# Fitting a minibinder to the core-binding domain of XerC

We begin on a mostly helical patch of protein surface, where aliphatic and aromatic side chains lie among charged ones and a loop runs alongside. It belongs to our target, the core-binding domain of the tyrosine recombinase XerC from Leptospira interrogans serogroup Icterohaemorrhagiae serovar Lai.

Here is the target: ESLNETAKKFINYLKIEKNYSQNTINAYSIDLKFFFEFCEKEQLDIFQIEPVDIRSYFAYLAKKHEIDRRSQSRKLSSLRTFYKVLL

And here is the 92-residue minibinder we start from: SKELEESRKLVKKHLAALEKLVSKAEKAGKEVDLKEFEDAVKDVVSAALAPFTDDELDRLADVFKRVEALNPGAGPKVQKAKIAVKVKNYTL

Here is the predicted structure of the unmutated complex.
């Protein structure tokens, strides 16, 4: 399954199953873009992710993008939702 | 708290249901319905409000192994289920 097809499933889930606002959908989509960019940079397979990779991602965000605690919480929520939707 | 206690009971219920789905297929000598498998895993993951216990993780790992044994070619779908469990567990 391609990343584009995976992203479409995620967006459809947020719209249809959760009836999230467009602002929330946009925020989660941006979160997913950052995660995919990190995985591409680190040559990580999103289907083989390990706990150390998740910790490295948040360390990367803190260092490069100065992500605050509230933004980290939202990115954790979007990441959990993303992998649930992959099912 | 009361919410956590309810979550623990619900995880227990859904995990038992997932195990029963697989056992039923094994007894019948049939593949597990992968849509039902995925939905059952989603129920377990959605119910959790705290990291899974070691017993729960062991039981999940056993389920995944048994599904792969019953369903040739299910590797990618089982891997997605494994990741959903891992991410839920490590981010709680």
């Amino acid at each position: 399954e391609s990343l584009n097809e995976t992203a479409k499933k995620f967006i459809n889930y947020l719209k249809i199953e959760k009836n999230y606002s467009q602002n929330t959908i946009n925020a989660y989509s941006i979160d997913l873009k950052f995660f995919f960019e990190f995985c591409e940079k680190e040559q990580l397979d999103i289907f083989q992710i390990e706990p150390v990779d998740i910790r490295s991602y948040f360390a990367y965000l803190a260092k490069k993008h100065e992500i605050d605690r509230r933004s980290q919480s939202r990115k954790l929520s979007s990441l959990r939702t993303f992998y649930k939707v992959l099912l | 708290s009361k919410e956590l206690e309810e979550s623990r009971k619900l995880v227990k219920k859904h995990l038992a249901a997932l195990e029963k789905l697989v056992s039923k297929a094994e007894k019948a000598g049939k593949e597990v319905d992968l849509k039902e498998f995925e939905d059952a895993v989603k129920d377990v993951v959605s119910a959790a409000l705290a990291p899974f216990t070691d017993d729960e993780l062991d039981r999940l790992a056993d389920v995944f192994k048994r599904v792969e044994a019953l369903n040739p070619g299910a590797g990618p779908k089982v891997q997605k289920a494994k990741i959903a469990v891992k991410v839920k567990n490590y981010t709680l």

Every structure and outcome here is computed, and none has been checked by experiment. We compare each variant with the reference, meaning the best design so far.

## 1. Lys42 to Gly, Ile83 to Phe and Lys86 to His

In the binder's second helix, Lys42 rests on target Leu87. In its fourth, Ile83 lies against target Phe47 and Tyr83, and Lys86 forms a salt bridge with target Glu50. With all three replaced, the variant ranks worse. The model cannot place it reliably, and we cannot single out a culprit.

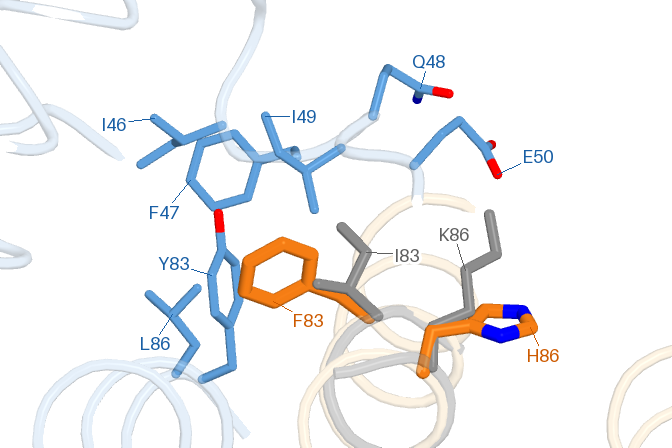
Ile83 to Phe and Lys86 to His are laid onto the reference pose near target Phe47, Glu50 and Tyr83, with old side chains gray, new ones orange and target residues blue. Here and below, any dashes link polar atoms that lie close in one sampled model; the text follows the consensus of the predictions, so the two can differ.

## 2. Lys86 to Asn

Now we replace only the lysine that pairs with target Glu50. The ranking hardly moves, so the starting design stays. Asn86 finds no steady partner, while binder Ile83 picks up target Gln48. The salt bridge appears dispensable, perhaps because water competes for both charges.

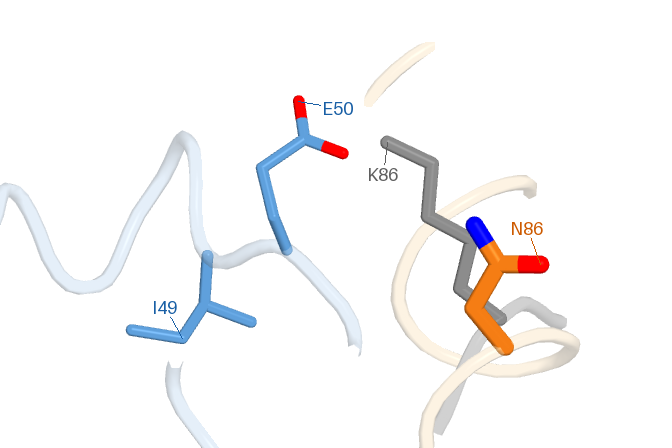
Lys86 to Asn is shown beside target Ile49 and Glu50.

## 3. Gln79 to Asn

Gln79, in the binder's fourth helix, hydrogen-bonds to the backbone of target Phe47. The shorter amide is predicted to bind about as well and is not adopted. Asn79 makes the same bond, which probably explains the tie.

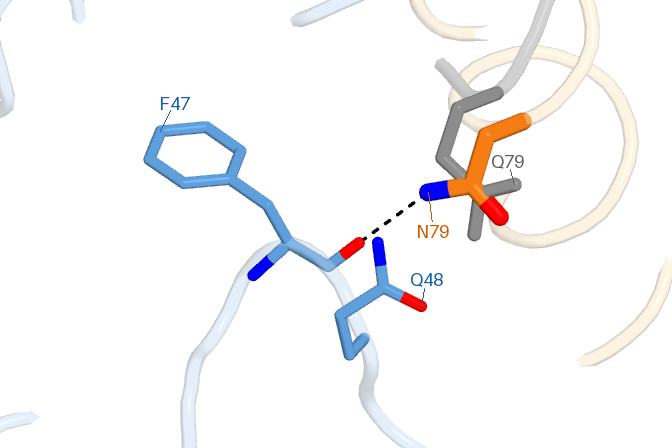
Gln79 to Asn appears with target Phe47 and Gln48.

## 4. Glu38 to Trp

Over in the binder's second helix, Glu38 only grazes target Leu87. With tryptophan there, the design is less likely to bind, by the model. No dependable pose emerges, so we can only suspect that the large ring crowds this spot.

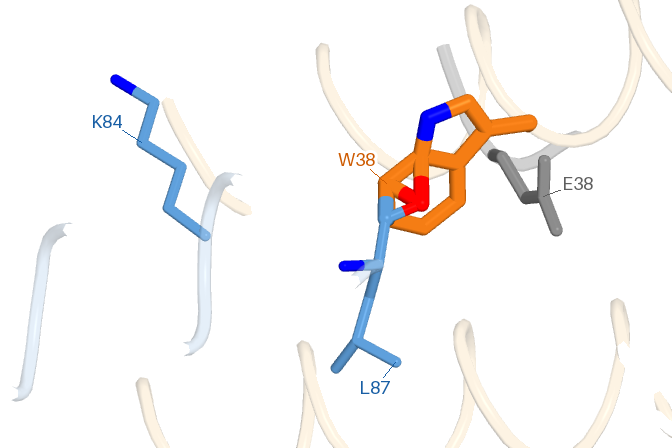
Glu38 to Trp is drawn near target Lys84 and Leu87.

## 5. Glu38 to Ala, Lys86 to Asn and Val87 to Met

Binder Glu38 skims target Leu87, and binder Lys86 pairs with target Glu50. Val87, in the binder's fourth helix, nestles among target Ile54, Leu79, Arg80 and Tyr83. This variant ranks far better and becomes the reference, with all three replacements.

Ala38 still only skims its neighbour, Asn86 meets target Pro51, and Met87 keeps the valine's partners. Elsewhere, binder Lys77 gains a hydrogen bond to the backbone of target Leu87, and binder Ile83 reaches target Gln48. This comparison alone cannot assign the credit.

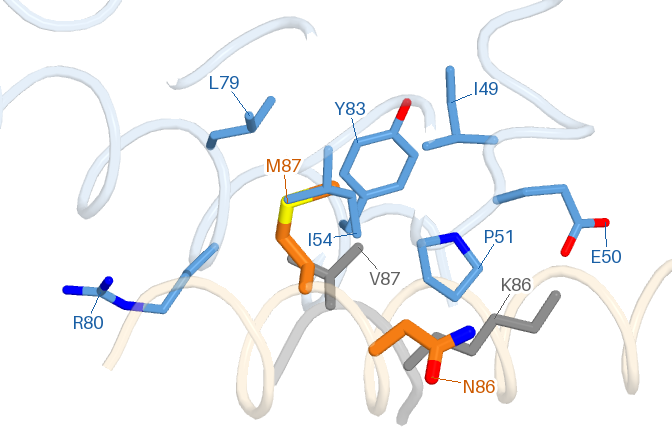
Val87 to Met and Lys86 to Asn are shown with target Glu50, Pro51, Ile54, Leu79, Arg80 and Tyr83.

## 6. Lys80 to Leu, Ala81 to Met and Ile83 to Phe

All three sit in the binder's fourth helix. Lys80 now forms a salt bridge with target Glu1 and leans on target Leu86 and Leu87. Ala81 brushes target Leu87, and Ile83 covers target Phe47, Gln48, Ile49 and Tyr83. The modelled interaction is about as strong as before, and we keep the reference.

Leu80 contacts target Phe47, Tyr83 and Leu86, Met81 settles on target Leu87, and Phe83 extends toward target Pro51 and Ile54. But binder Val41, Ser46 and Lys77 lose contacts, so gains and losses may cancel.

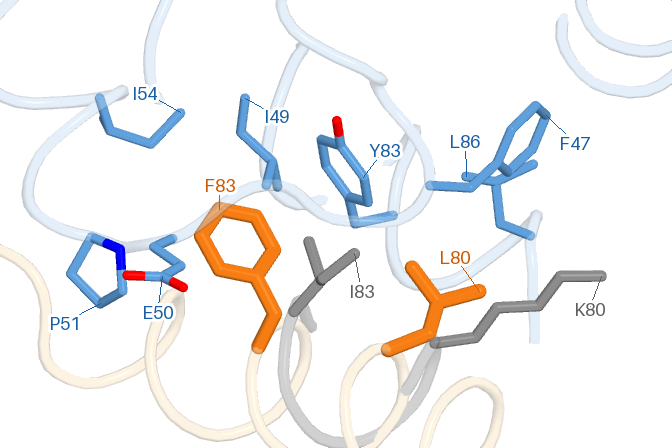
Ile83 to Phe and Lys80 to Leu appear among target Phe47, Ile49, Pro51, Tyr83 and Leu86.

## 7. Met87 to Val

Binder Met87 occupies the pocket formed by target Ile54, Leu79, Arg80 and Tyr83. With valine back, the design is expected to be a stronger binder, and it becomes the reference. The partners are unchanged, so the compact side chain may simply fit more easily.

Notice that we now differ from variant 2 only by binder Ala38. That points to Glu38 to Ala as the source of the large gain, at least alongside Asn86. Since tryptophan does worse than glutamate there, small size is a plausible reason.

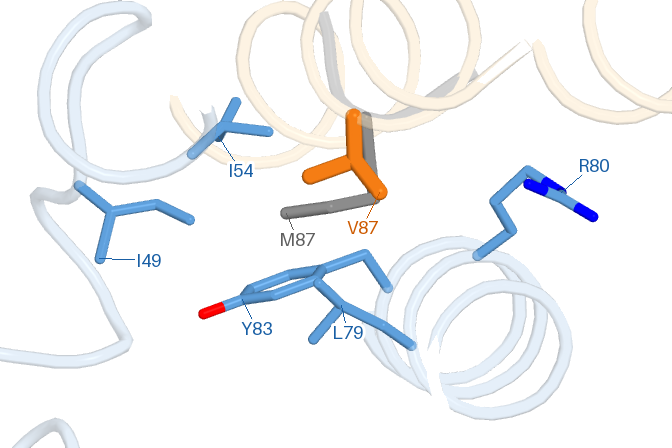
Met87 to Val is surrounded by target Ile54, Leu79, Arg80 and Tyr83.

## 8. Ala84 to Tyr

Ala84, on the binder's fourth helix, touches target Tyr83 and Leu87. Tyrosine leaves the ranking essentially level and is not kept. Its ring lies on target Tyr83 and Lys84, while binder Lys80 loses its salt bridge. There seems to be room for bulk, but no net reward.

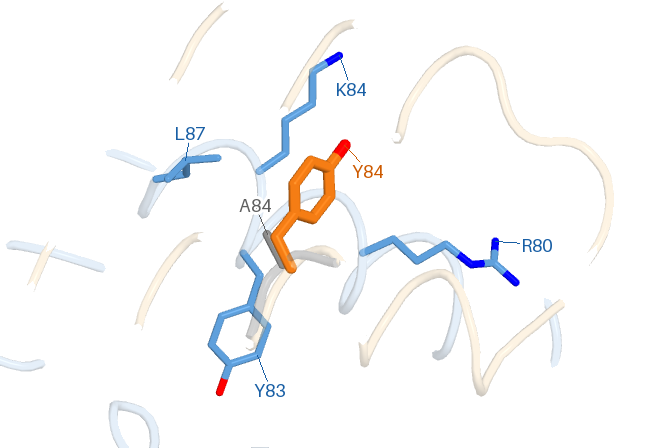
Ala84 to Tyr is shown with target Tyr83, Lys84 and Leu87.

## 9. Lys80 to Glu

Here we reverse the charge of binder Lys80, which pairs with target Glu1 and lies along target Leu86 and Leu87. The modelled interaction gets far weaker, with no trustworthy pose. A carboxylate may be repelled by that glutamate, and probably suits the leucines less than lysine's long hydrocarbon stem does.

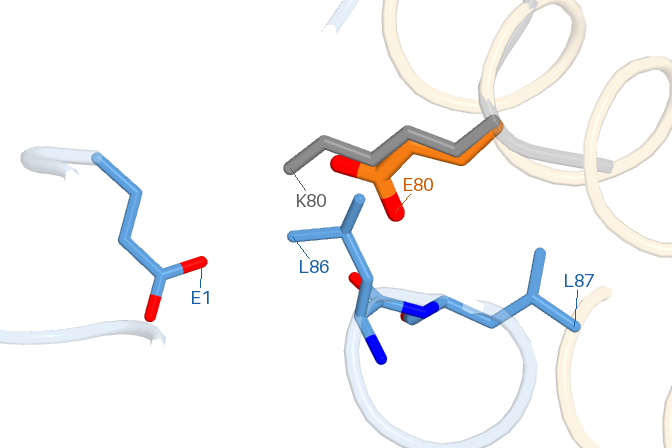
Lys80 to Glu is laid onto the reference pose beside target Glu1, Leu86 and Leu87.

## 10. Ala84 to Gly

This replacement removes the binder methyl group that meets target Tyr83 and Leu87. The variant is predicted to bind far worse, and its placement is uncertain. Glycine both offers less surface and tends to loosen a helix. Either could explain why alanine and tyrosine serve better.

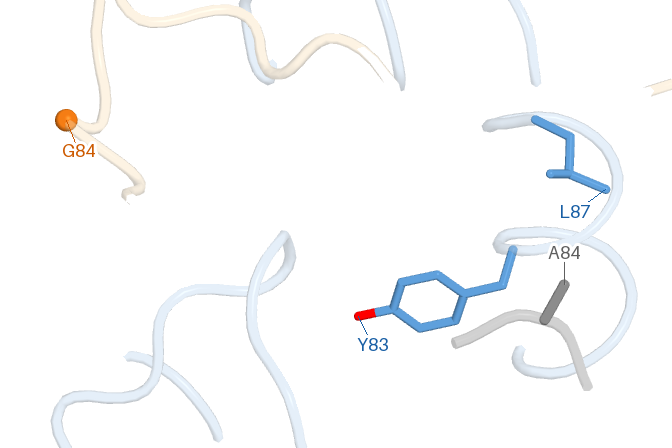
Ala84 to Gly is overlaid on the reference pose near target Tyr83 and Leu87.

## 11. Leu92 to Phe

Leu92 ends the binder's terminal loop and rests against target Arg80. Phenylalanine here ranks worse. The ring makes only glancing contact with target Phe58 and Arg80, binder Lys80 loses its salt bridge, and binder Ala84 parts from target Tyr83. Perhaps a rigid ring settles less readily than leucine.

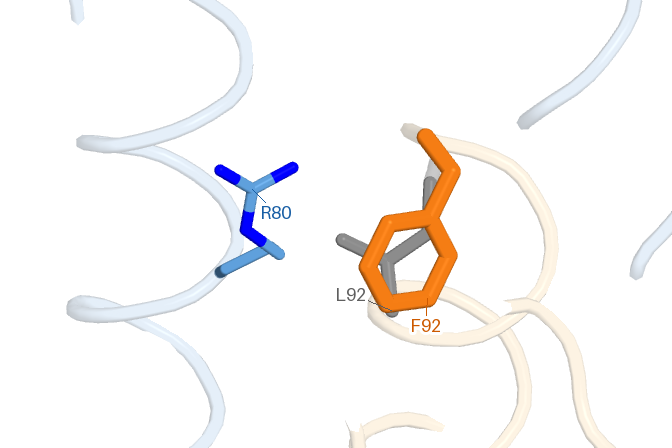
Leu92 to Phe is drawn next to target Arg80.

## 12. Val87 to Tyr

We return to binder Val87, enclosed by target Ile54, Leu79, Arg80 and Tyr83. By the model, the tyrosine variant is far less likely to bind. We have no reliable pose, but valine also outranks methionine, which suggests a pocket with limited room.

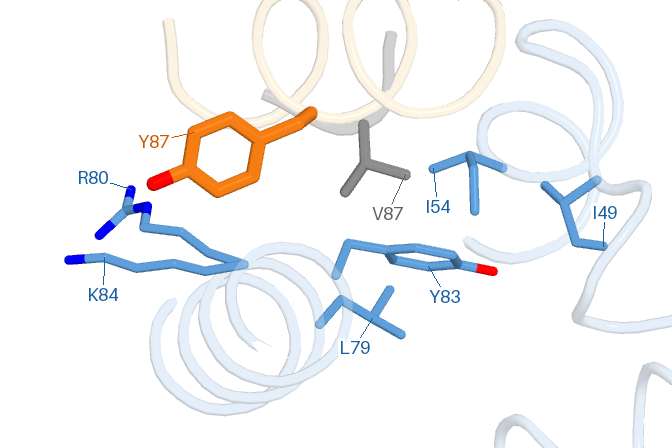
Val87 to Tyr appears with target Ile54, Leu79, Arg80 and Tyr83.

## 13. Lys80 to Leu

Binder Lys80, you recall, bridges to target Glu1 and contacts target Leu86 and Leu87. With leucine, the modelled interaction gets stronger, and we take this variant as the reference.

Leu80 gives up the salt bridge, keeps both leucines and adds target Phe47 and Tyr83. Binder Val45 now meets target Lys84, and binder Lys42 trades packing against that lysine for a hydrogen bond to its backbone. A hydrophobic patch would explain the order of leucine, then lysine, then glutamate. In variant 6, the accompanying replacements or the methionine at binder position 87 may mask this benefit.

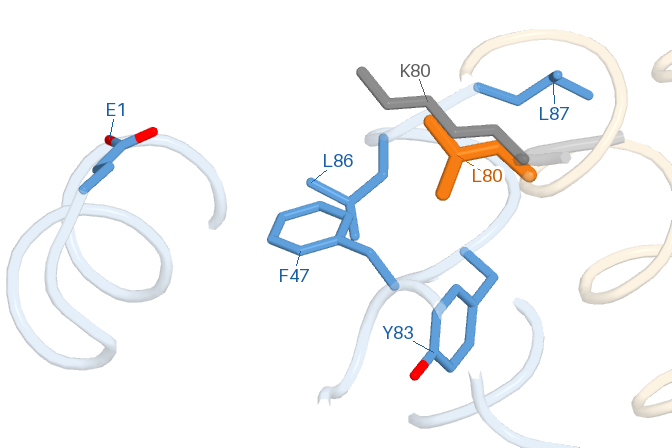
Lys80 to Leu is shown among target Glu1, Phe47, Tyr83, Leu86 and Leu87.

## 14. Gln79 to Lys

In this reference, binder Gln79 only brushes the target loop from Phe47 to Glu50. Lysine makes no real difference to predicted binding, so glutamine stays. Lys79 does lie against target Gln48 and form a salt bridge with target Glu50, but once again pairing with that glutamate seems worth little.

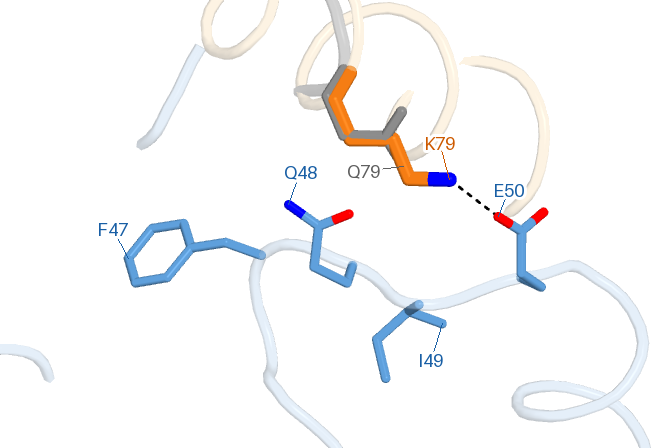
Gln79 to Lys sits beside target Phe47, Gln48, Ile49 and Glu50.

## 15. Tyr90 to Phe

Tyr90, in the binder's terminal loop, lies against target Ile54, Arg55, Phe58 and Leu76, and its backbone hydrogen-bonds to target Arg80. Without the hydroxyl, the design ranks about the same, and the reference stands. Phe90 preserves all those contacts, so the ring and backbone probably do the work.

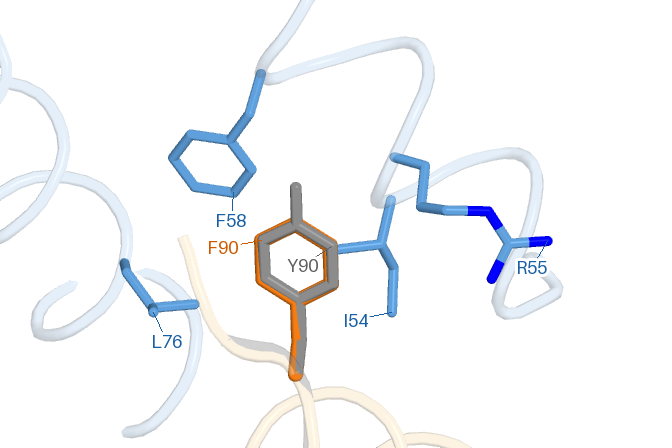
Tyr90 to Phe is drawn with target Ile54, Arg55, Phe58 and Leu76.

## 16. Ile83 to Leu, Ala84 to Tyr and Leu92 to Met

Binder Ile83 covers target Phe47, Gln48, Ile49 and Tyr83, while binder Ala84 lightly touches target Tyr83 and Leu87. Binder Leu92 now sits against target Phe58, Arg69, Gln72 and Ser73. The combination is expected to be a much weaker binder.

Leu83 loses target Gln48, Tyr84 contacts target Tyr83, Lys84 and Leu87, and Met92 leaves the leucine's site and hardly reaches target Arg80. Tyr84 alone is tolerated in variant 8, which casts suspicion on the other two, though that reference is different and nothing here isolates the cause.

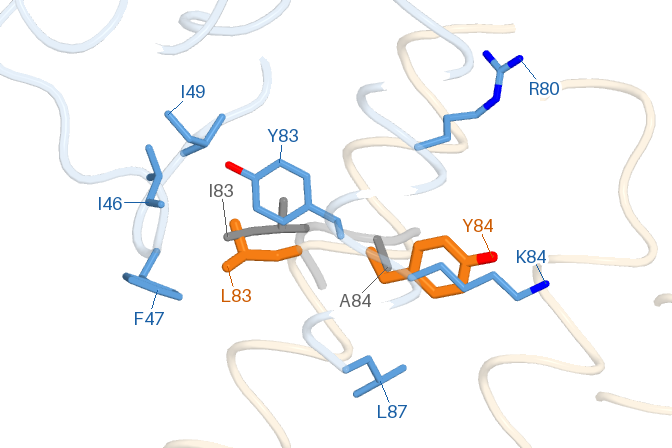
Ile83 to Leu and Ala84 to Tyr appear near target Phe47, Ile49, Tyr83, Lys84 and Leu87.

## 17. Ile83 to Tyr, Asn86 to Trp and Lys88 to Glu

Along the binder's fourth helix, Ile83 lies on the target's Phe47 to Ile49 stretch and Tyr83, Asn86 touches target Pro51, and Lys88 presses against the like-charged target Arg80, bonding to it through the backbone. The prediction is for worse binding.

Yet the new tyrosine hydrogen-bonds to the target loop's backbone, Trp86 covers target Glu50 and Pro51, and Glu88 adds a salt bridge to target Arg80. These contacts do not explain the decline.

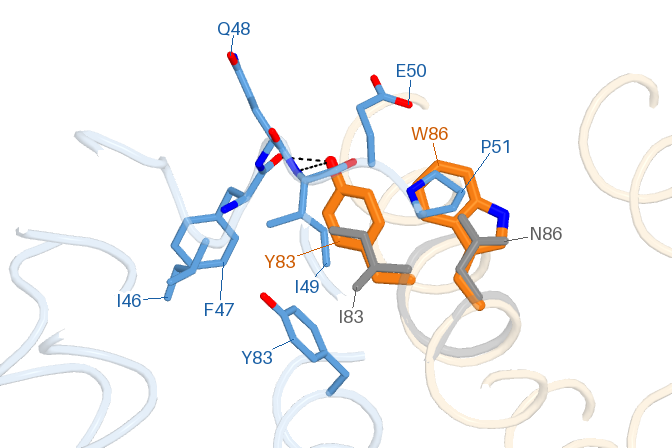
Ile83 to Tyr and Asn86 to Trp are shown with target Phe47, Gln48, Ile49, Glu50 and Pro51.

## 18. Tyr90 to Asp

The ring of binder Tyr90 spans target Ile54, Arg55, Phe58 and Leu76. With aspartate, the variant ranks worse. Asp90 forms a salt bridge with target Arg55, but the ring's packing disappears, as do the backbone hydrogen bonds from binder positions 87, 88 and 90 to target Arg80. The charge pair apparently cannot replace an aromatic anchor.

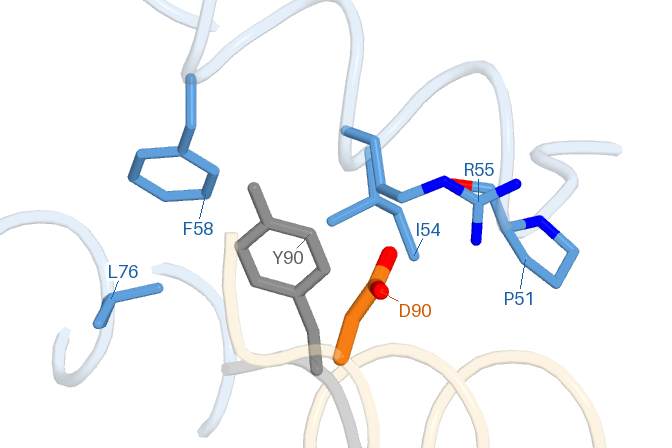
Tyr90 to Asp appears among target Pro51, Ile54, Arg55, Phe58 and Leu76.

## What this target wants from a binder

The best design overall is variant 13, which carries Glu38 to Ala, Lys80 to Leu and Lys86 to Asn. It ranks far better than the start, and its interface is predicted with confidence.

Here is its sequence: SKELEESRKLVKKHLAALEKLVSKAEKAGKEVDLKEFADAVKDVVSAALAPFTDDELDRLADVFKRVEALNPGAGPKVQLAKIAVNVKNYTL

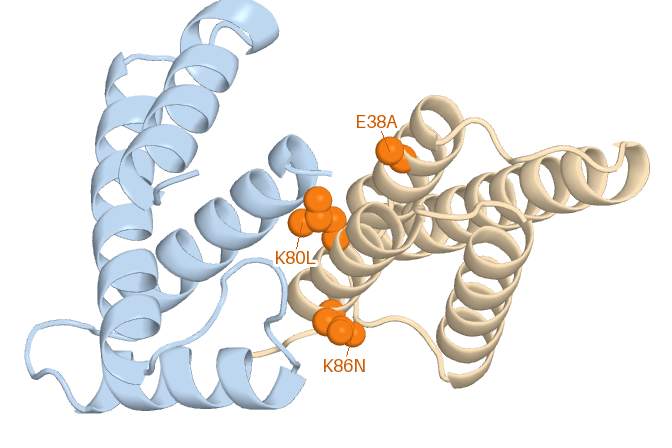
The whole final complex shows the target in pale blue, the binder in pale orange and the side chains that differ from the start as orange spheres.

The predictions favor a hydrophobic face on the binder's fourth helix. That means leucine at 80 against target Phe47, Tyr83, Leu86 and Leu87, and a compact valine at 87 among target Ile54, Leu79, Arg80 and Tyr83. Isoleucine remains at binder position 83, although we only see it replaced in combinations.

On either side, they favor a small residue at binder position 38, next to target Leu87, and a terminal loop with an aromatic ring at 90 and leucine at 92. The binder's second helix also holds target Lys84, while backbone hydrogen bonds from binder positions 87, 88 and 90 engage target Arg80.

In the binder, the predictions argue against bulk at 38 and 87, glycine at 84, phenylalanine at 92, and acidic residues at 80 and 90. Salt bridges to target Glu50 make little difference. On this surface, the model mainly prefers nonpolar side chains of a size that fits.